Interviewer: The starting design is an antibody Fv against Darcynin from the Telluria group.

The target sequence is MTLANQETLPALTGFIVVKALPAWTSLGFGEQLVLLQAHVEPVLQRYHEQVRLLMYDVEKALTSAATDIWVWESTDRAAYNQLMVDLQKTPFWGRYFEVLDMLDGARGDAIFQLSSWQFRTGVPVME

The starting heavy and light chains are VH: EVQLVESGGGLVQPGGSLRLSCAASGFLLRVYIMSWVRQAPGKGLEWVSLIDIFGGTTYADSVKGRFIISRDNSKNTLYLQMNSLRAEDTAVYYCARRGSNNAMDVWGQGTTVTVSS VL: DIQLTQSPSFLSASVGDRVTITCRASQGIDDDLAWYQQKPGKAPKLLIYGADELESGVPSRFSGSGSGTEFKLTISSLQPEDFATYYCQQEDDSDRITFGQGTRLEIK

Folding the sequences together gives this model.
């Protein structure tokens, strides 16, 4: 009679895999902040009720060309898609960072989660 | 060394069809907005079509319903299927990558389409 | 659609001259105006984006200015390699792109 509503959950996660380019890496920290405030912050603020950004430095963790992953958490697919289009219009898409790939999807069903994964999330890990 | 290389141009009769290709190298085509722009002999630049990173397409009124932009991500290649060709479609066709502020920062060298009896 | 009108359509000038090309939009647009240089038989080359931002590798004698409905490309001291055709370009909110008709710059 009553069915589970898991398929209606709004959460999605986007992954933008990038490589910092010399136009970015040659800049000092203060210059980088000015560029983020000028080009990225306005885009994020337009969608801040639906979308969040987490930046991961992956240069140590991967032996690939990638330097960072931009992780996006969104409650609204349309807002996420429009944010990606808007972000593509900034120098952060292709001039300061090369976009190597982009992926997105919903969080997996708990049925498909491994017990070891839940063990790590349900029990304090001393690492 | 980002590059775009167009191909598939040629001579075609009015009412005919032709498919243009644009091979991209040095970047992943599917994560950038791509456009076709044409230039008739002795004339200025005219935007033809674009495809966004989600597969959404937009066309100039002069080609809507006759031209289809598409891409094959596995071949890193952009296409323009041109149907019901007319004499006014005669031009050099460029593919271009959209960069900052909607400007096109990478262009191919173009491929020539001639529509003539 | 937004119309972009360039003036002049044709300009004859000497090496060392300062020249200005104007692009006028039929209605107000954001600062997302670009300028391109094209030489005969070649693809267009991006010079300016965002109305006033110089593309990497473009000589500093090129500059852009303007907002709203009127934009300008200025070359502060013409060089022999600057004789070409120049185009402005914009993209509206519906992802439709338009170019100006072009300005041909020739040596006097």
């Amino acid at each position: 009679m009553t069915l589970a509503n898991q398929e209606t959950l709004p959460a999605l996660t986007g992954f933008i895999v990038v490589k910092a380019l010399p136009a970015w890496t040659s800049l000092g920290f203060g210059e980088q902040l000015v560029l983020l405030q000028a080009h990225v912050e306005p885009v994020l603020q337009r969608y801040h009720e639906q979308v969040r950004l987490l930046m991961y430095d992956v240069e140590k963790a991967l032996t690939s060309a990638a330097t960072d992953i931009w992780v996006w958490e969104s409650t609204d697919r349309a807002a996420y898609n429009q944010l990606m289009v808007d972000l593509q219009k900034t120098p952060f898409w292709g001039r300061y960072f090369e976009v190597l790939d982009m992926l997105d999807g919903a969080r997996g069903d708990a049925i498909f989660q491994l017990s070891s994964w839940q063990f790590r999330t349900g029990v304090p890990v001393m690492e | 060394e980002v590059q775009l290389v167009e191909s598939g141009g040629g001579l075609v009769q009015p009412g005919g069809s032709l498919r243009l290709s644009c091979a991209a190298s040095g970047f992943l085509l599917r994560v950038y907005i791509m456009s076709w722009v044409r230039q008739a002999p002795g004339k200025g630049l005219e935007w033809v079509s674009l495809i966004d990173i989600f597969g959404g397409t937009t066309y100039a009124d002069s080609v809507k319903g006759r031209f289809i932009i598409s891409r094959d991500n596995s071949k890193n290649t952009l296409y323009l299927q041109m149907n019901s060709l007319r004499a006014e479609d005669t031009a050099v066709y460029y593919c271009a990558r959209r960069g900052s502020n909607n400007a096109m920062d990478v262009w191919g060298q173009g491929t020539t389409v001639t529509v003539s009896s | 659609d937004i119309q972009l009108t360039q003036s002049p359509s044709f300009l004859s000038a000497s090496v060392g001259d300062r020249v200005t090309i104007t692009c006028r939009a039929s209605q107000g647009i954001d600062d997302d105006l670009a300028w391109y240089q094209q030489k005969p038989g070649k693809a267009p080359k991006l010079l300016i984006y965002g109305a006033d931002e110089l593309e990497s590798g473009v000589p500093s004698r090129f500059s852009g200015s303007g907002s709203g409905t009127e934009f300008k490309l200025t070359i502060s001291s013409l060089q022999p390699e600057d004789f070409a055709t120049y185009y402005c370009q914009q993209e509206d909110d519906s992802d439709r792109i338009t170019f100006g008709q072009g300005t041909r710059l020739e040596i006097k």

How does the antibody sit?

Designer: All structures and outcomes here are computed, so any change in binding is a prediction rather than a measurement. Numbering is sequential along each chain. Residues marked heavy or light are the antibody's, and the rest are the target's.

The site spans a helix from N81 to K89, a loop from T90 to R95 and a strand from V99 to M102. CDR-H1 lies across loop and strand, with heavy R30 forming a salt bridge to D101. CDR-H2 meets the helix, CDR-H3 sits by K89 and P91, and light Y49 hydrogen-bonds to R95.

Interviewer: What happens with heavy Y32K + light Y49N?

Designer: That is a predicted loss, so the start remains the running best. Heavy Y32 originally rests against W93 and G94, and light Y49, in the framework, against R95. The mutant has no reliably modelled position, so I can only suggest that these rings provide support the replacements lack.

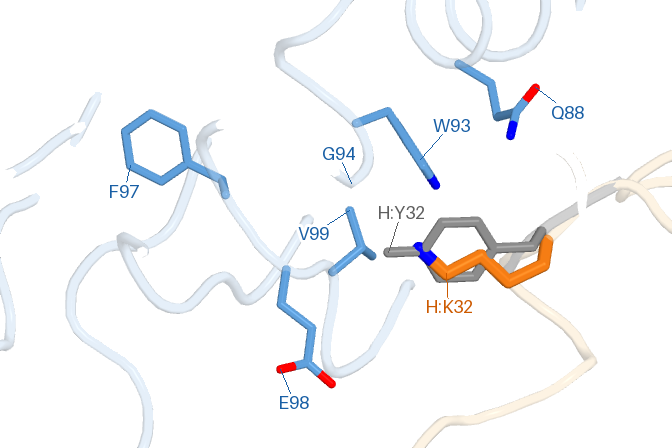
Heavy Y32K near target Q88, W93 and G94, with the old side chain gray, the new one orange and target residues blue. Throughout, dashed lines are the polar contacts of just the one model drawn; the text counts only contacts that most of the models share.

Interviewer: And heavy L29F + I33A?

Designer: A large predicted gain, and the new running best. Heavy 29 has no steady target contact in either form. Heavy I33 presses against Q88, whereas alanine only grazes it, and heavy R98 gains a hydrogen bond to Q88. The smaller side chain may make room there, though either mutation could be responsible.

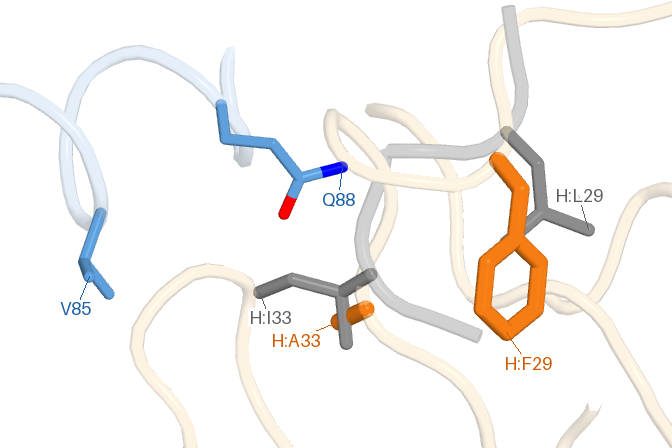
Heavy I33A and L29F, with target V85 and Q88.

Interviewer: Next is heavy V31A + F54N + N102L.

Designer: This is predicted to stabilize the complex, and all three carry forward. Alanine at heavy 31 gives up V99 but keeps the backbone hydrogen bond to W93. In CDR-H2, heavy N54 trades broad aromatic contact with the helix for a hydrogen bond to the N81 backbone. Heavy L102 lies more fully against K89. Their separate contributions are unknown.

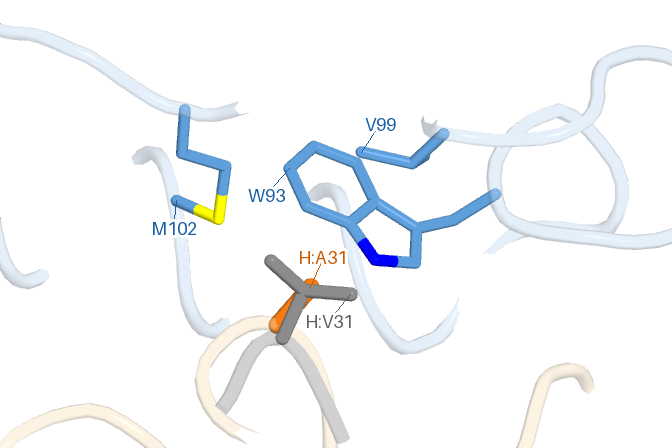
Heavy V31A beside target W93, V99 and M102.

Interviewer: What about heavy R30K + light I97L?

Designer: Predicted binding is about level, so neither is kept. Lysine preserves the arginine's salt bridge to D101 and its hydrogen bond to the M102 backbone, suggesting that either long, positive side chain serves. Light 97, in CDR-L3, has no steady target contact before or after.

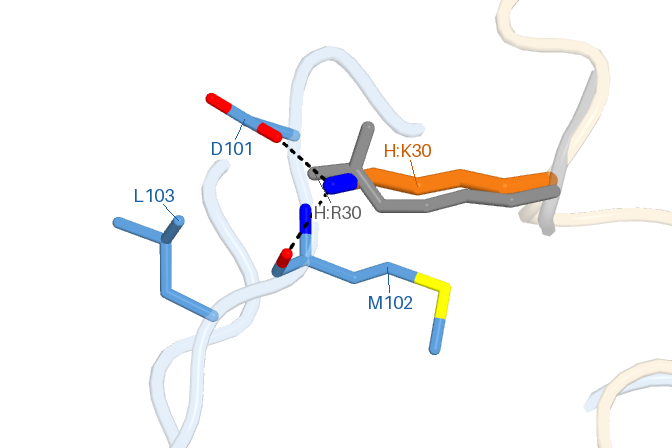
Heavy R30K with target D101, M102 and L103.

Interviewer: How does heavy R98N + N101M fare?

Designer: It is far less likely to bind, by the model, and is dropped. Heavy N98 keeps a backbone hydrogen bond to Q88 but loses the arginine's other bond there and its contact with K89. Heavy M101 leans on P91, and the asparagine's backbone-to-backbone bond with K89 disappears. CDR-H3 may have shifted unfavorably.

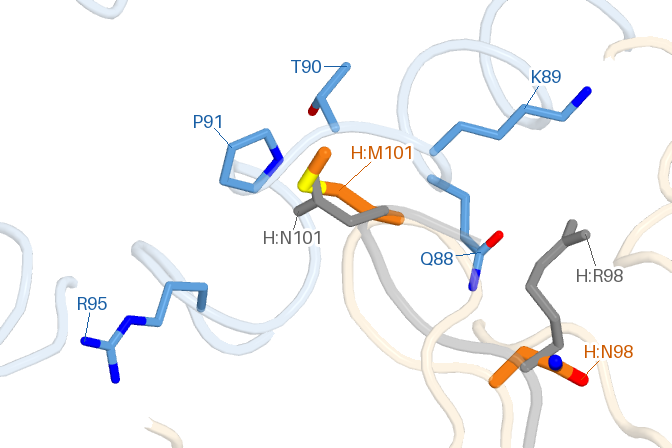
Heavy N101M and R98N, with target Q88, K89 and P91.

Interviewer: Now take heavy G56S + R98N + L102N + light D52S.

Designer: The result is a predicted gain and a new running best. Heavy N98 removes a positive charge near K89, plausibly easing repulsion, while heavy 102, asparagine again, only brushes that lysine. Neither serine has a steady target contact. Elsewhere, heavy A33 gains a backbone hydrogen bond to Q88, heavy S100 bonds to the T90 backbone, and heavy D105 pairs with R95. Since heavy R98N appears in both steps, heavy N101M becomes the likelier cause of the previous loss.

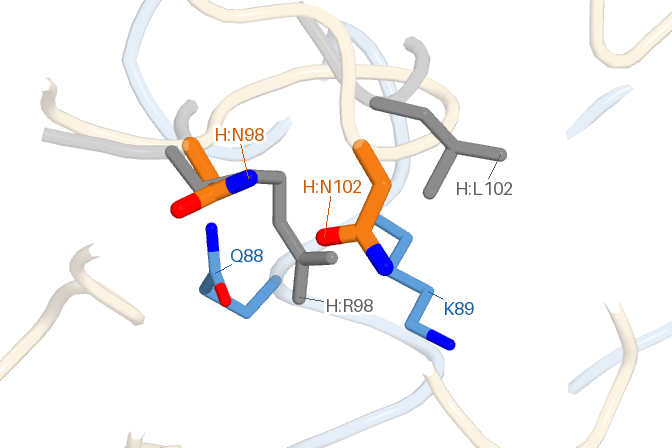
Heavy R98N and L102N by target Q88 and K89.

Interviewer: What comes of heavy Y32Q + N101Y + N102D + D105S?

Designer: They are predicted to destabilize the complex and are not retained. Heavy D102 gains a salt bridge to K89, and heavy Y101 adds P91 contact while keeping its backbone bond. But heavy Q32 leaves W93 to hydrogen-bond with Q88, and R95 loses both its salt bridge to heavy 105 and its bond to heavy S100. The additions apparently cannot make up for that.

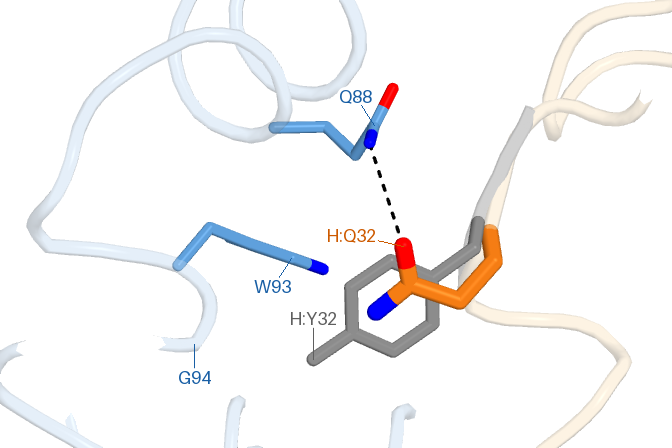
Heavy Y32Q among target Q88, W93 and G94.

Interviewer: And heavy D52K + S100F + light Y49L?

Designer: Another predicted loss, leaving the running best in place. Heavy F100 reaches H39 but cannot make serine's hydrogen bonds to T90 and R95, which may be the cost. Heavy 52 only skims V85 either way, and light L49 still meets R95. That arginine also swaps heavy D105 for light E53 as a partner.

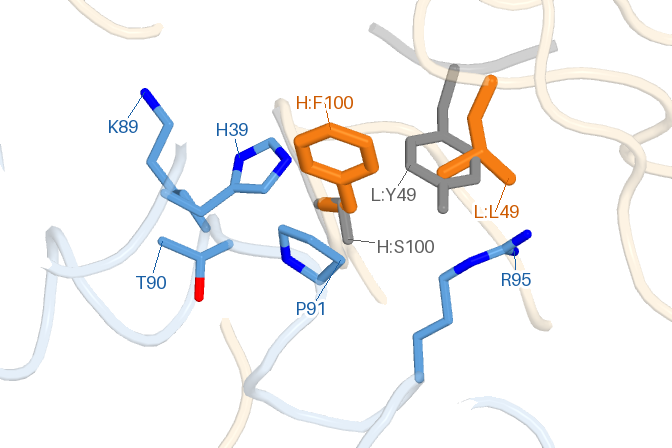
Heavy S100F and light Y49L, with target H39, T90, P91 and R95.

Interviewer: What does heavy N102I + light D95Y do?

Designer: The model makes it less likely to bind, so it is set aside. Heavy I102 fits closer against K89, and light Y95 touches V85 and K89. However, the aspartate's salt bridge to K89 goes, as does the heavy A33 bond to Q88. Nonpolar contact seems a poor substitute for pairing the lysine's charge.

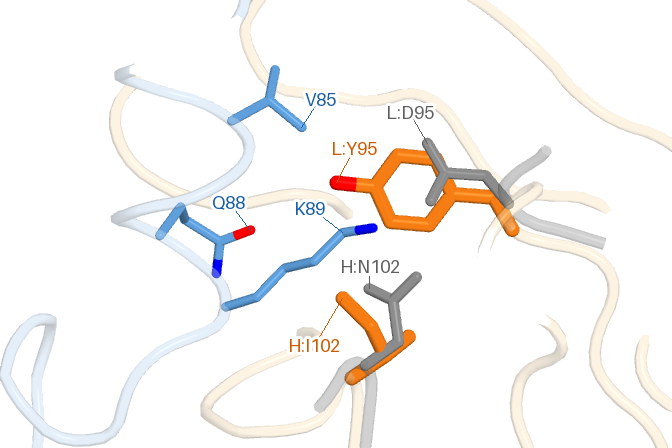
Light D95Y and heavy N102I near target V85, Q88 and K89.

Interviewer: Suppose it is heavy L28P + light D95Y.

Designer: The predicted loss is large, and the pair is discarded. The same salt bridge and Q88 bond vanish. In addition, heavy L28 lies along V99 and D101, whereas proline hardly reaches V99. Proline also restricts the backbone, so it may disturb CDR-H1.

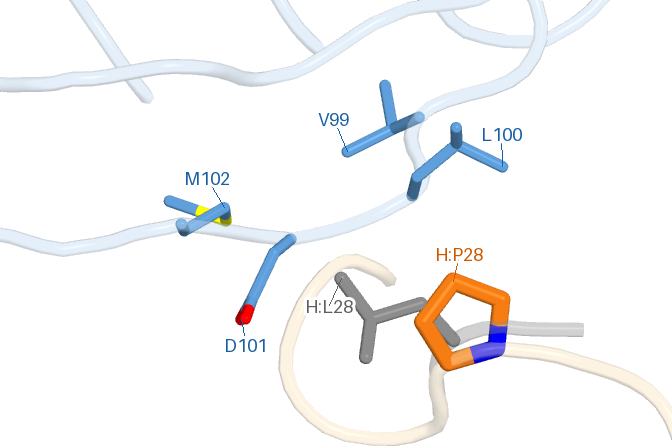
Heavy L28P beside target V99 to M102.

Interviewer: How about heavy N98Y + D105W + light E91W?

Designer: These are predicted to destabilize the complex greatly, and none stays. Heavy Y98 loses the backbone bond to Q88, heavy W105 the salt bridge to R95, and light W91 the salt bridge to K89, though it still touches that lysine. Heavy S100 loses its hydrogen bonds too. Bulky rings look ill suited to these polar jobs.

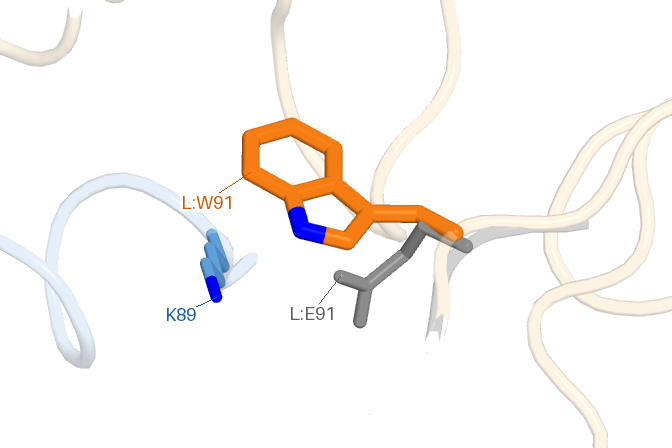
Light E91W next to target K89.

Interviewer: Next comes heavy L28F + D52K + S100G + light Y49V.

Designer: That gives a large predicted loss, with nothing carried forward. Heavy F28 shifts from V99 toward L100 and M102, heavy K52 remains marginal at V85, and light V49 still contacts R95. Heavy G100 has no hydroxyl for serine's hydrogen bonds, and the heavy N54 bond to N81 goes. Glycine and phenylalanine both accompanying losses hints that serine matters at heavy 100, but both steps also alter heavy 52 and light 49.

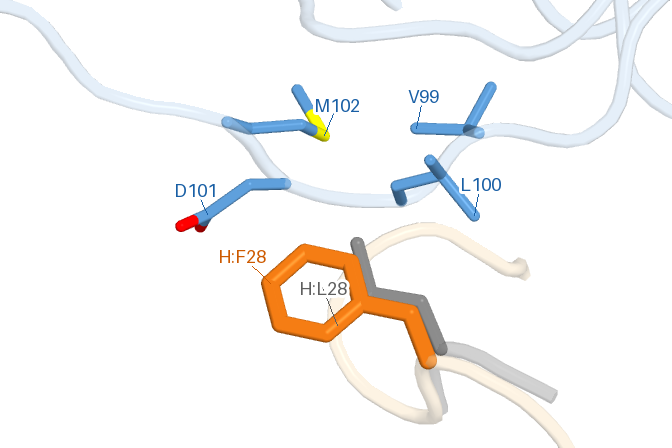
Heavy L28F along target V99 to M102.

Interviewer: What is the outcome for heavy R30V + Y32V?

Designer: Binding is predicted to fall sharply, and the running best stands. Heavy V30 is short and uncharged, losing the D101 salt bridge and the M102 backbone bond. Heavy V32 loses W93 and scarcely reaches Q88. CDR-H1 thus loosens its hold on both strand and loop.

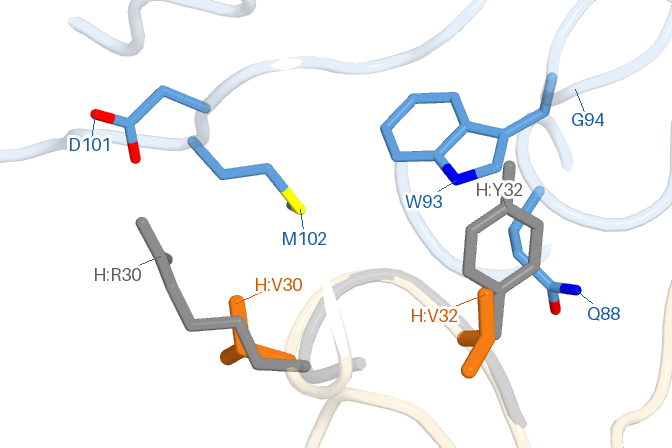
Heavy R30V and Y32V, with target Q88, W93, D101 and M102.

Interviewer: And heavy R30K + G99S?

Designer: There is essentially no predicted change, so neither is adopted. Lysine again reproduces the arginine's contacts. Heavy S99, like glycine, makes only glancing contacts. The heavy D105 salt bridge to R95 disappears without evident cost, so that bridge may be dispensable.

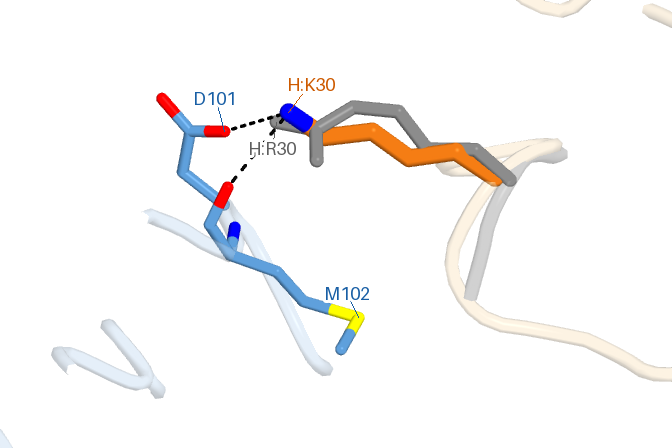
Heavy R30K facing target D101 and M102.

Interviewer: What follows from heavy A33G + D52L?

Designer: A predicted loss, so both are left behind. Heavy L52 makes fuller contact with V85, but heavy G33 loses the backbone bond to Q88, and heavy N54 its bond to N81. The added hydrophobic contact may be worth less than those bonds.

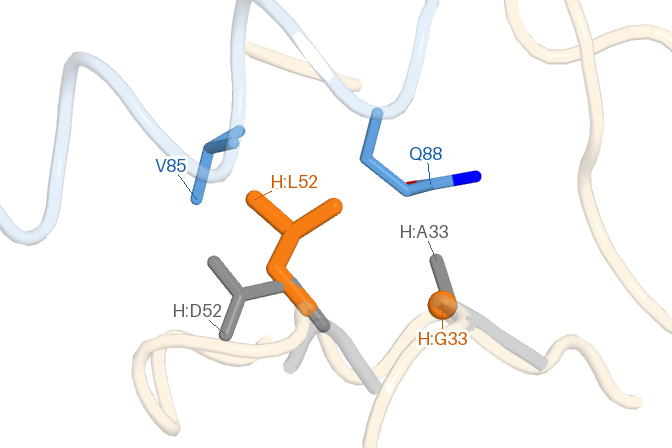
Heavy A33G and D52L by target V85 and Q88.

Interviewer: And if it is heavy A33G + G99I?

Designer: By the model, it is much less likely to bind and is not kept. Heavy G33 retains its Q88 bond this time, so that bond cannot explain the result. Heavy I99 presses against G94, while heavy L28, A31 and I53 lose contact with V99, W93 and V85 respectively. Since serine is tolerated at heavy 99, I infer that isoleucine crowds the interface.

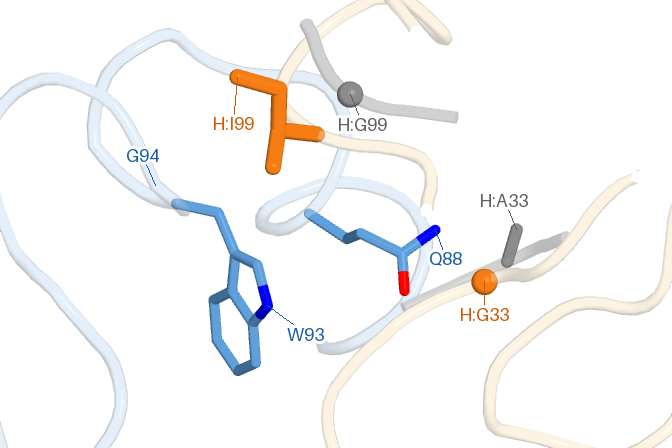
Heavy G99I and A33G, with target Q88, W93 and G94.

Interviewer: What about heavy Y32V + light Y49F?

Designer: The pair is predicted to destabilize the complex, leaving the running best unchanged. Light F49 keeps a ring against R95, but heavy V32 again loses W93, and the heavy A33 bond to Q88 goes. Every replacement of heavy Y32 accompanies a predicted loss, although none is made alone.

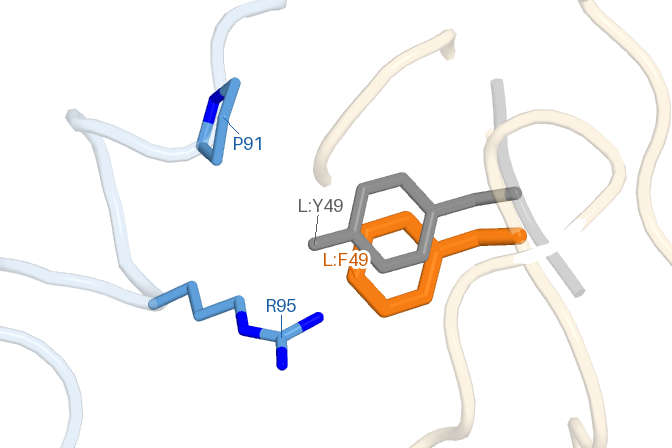
Light Y49F near target P91 and R95.

Interviewer: Which design is best overall?

Designer: The one from the sixth step, with a confidently modelled interface and a large predicted gain over the start. It carries heavy L29F + V31A + I33A + F54N + G56S + R98N + light D52S.

Its sequences are VH: EVQLVESGGGLVQPGGSLRLSCAASGFLFRAYAMSWVRQAPGKGLEWVSLIDINGSTTYADSVKGRFIISRDNSKNTLYLQMNSLRAEDTAVYYCARNGSNNAMDVWGQGTTVTVSS VL: DIQLTQSPSFLSASVGDRVTITCRASQGIDDDLAWYQQKPGKAPKLLIYGASELESGVPSRFSGSGSGTEFKLTISSLQPEDFATYYCQQEDDSDRITFGQGTRLEIK

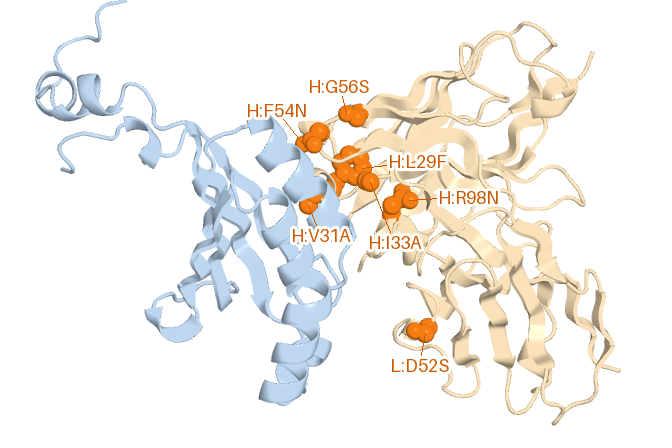
The whole final complex, with the target pale blue, the binder pale orange and side chains that differ from the start as orange spheres.

Interviewer: What does this target want from a binder?

Designer: Mutations come in groups, so each preference is an inference. Along the strand, the predictions favor leucine at heavy 28 against V99, and arginine or lysine at heavy 30 for D101. The loop suits tyrosine at heavy 32 against W93, serine at heavy 100 bonding to T90 and R95, and tyrosine at light 49 beside R95.

At the helix, they favor alanine at heavy 33 and asparagine at heavy 98 by Q88, asparagine at heavy 54 for N81, and a preserved backbone bond from heavy 101 to K89. That lysine wants acidic partners, here light E91 and D95. Heavy 31 and 99 do well when small.

The predictions disfavor proline at heavy 28, glycine at heavy 33, bulk at heavy 99, and trading salt bridges or hydrogen bonds for larger nonpolar side chains.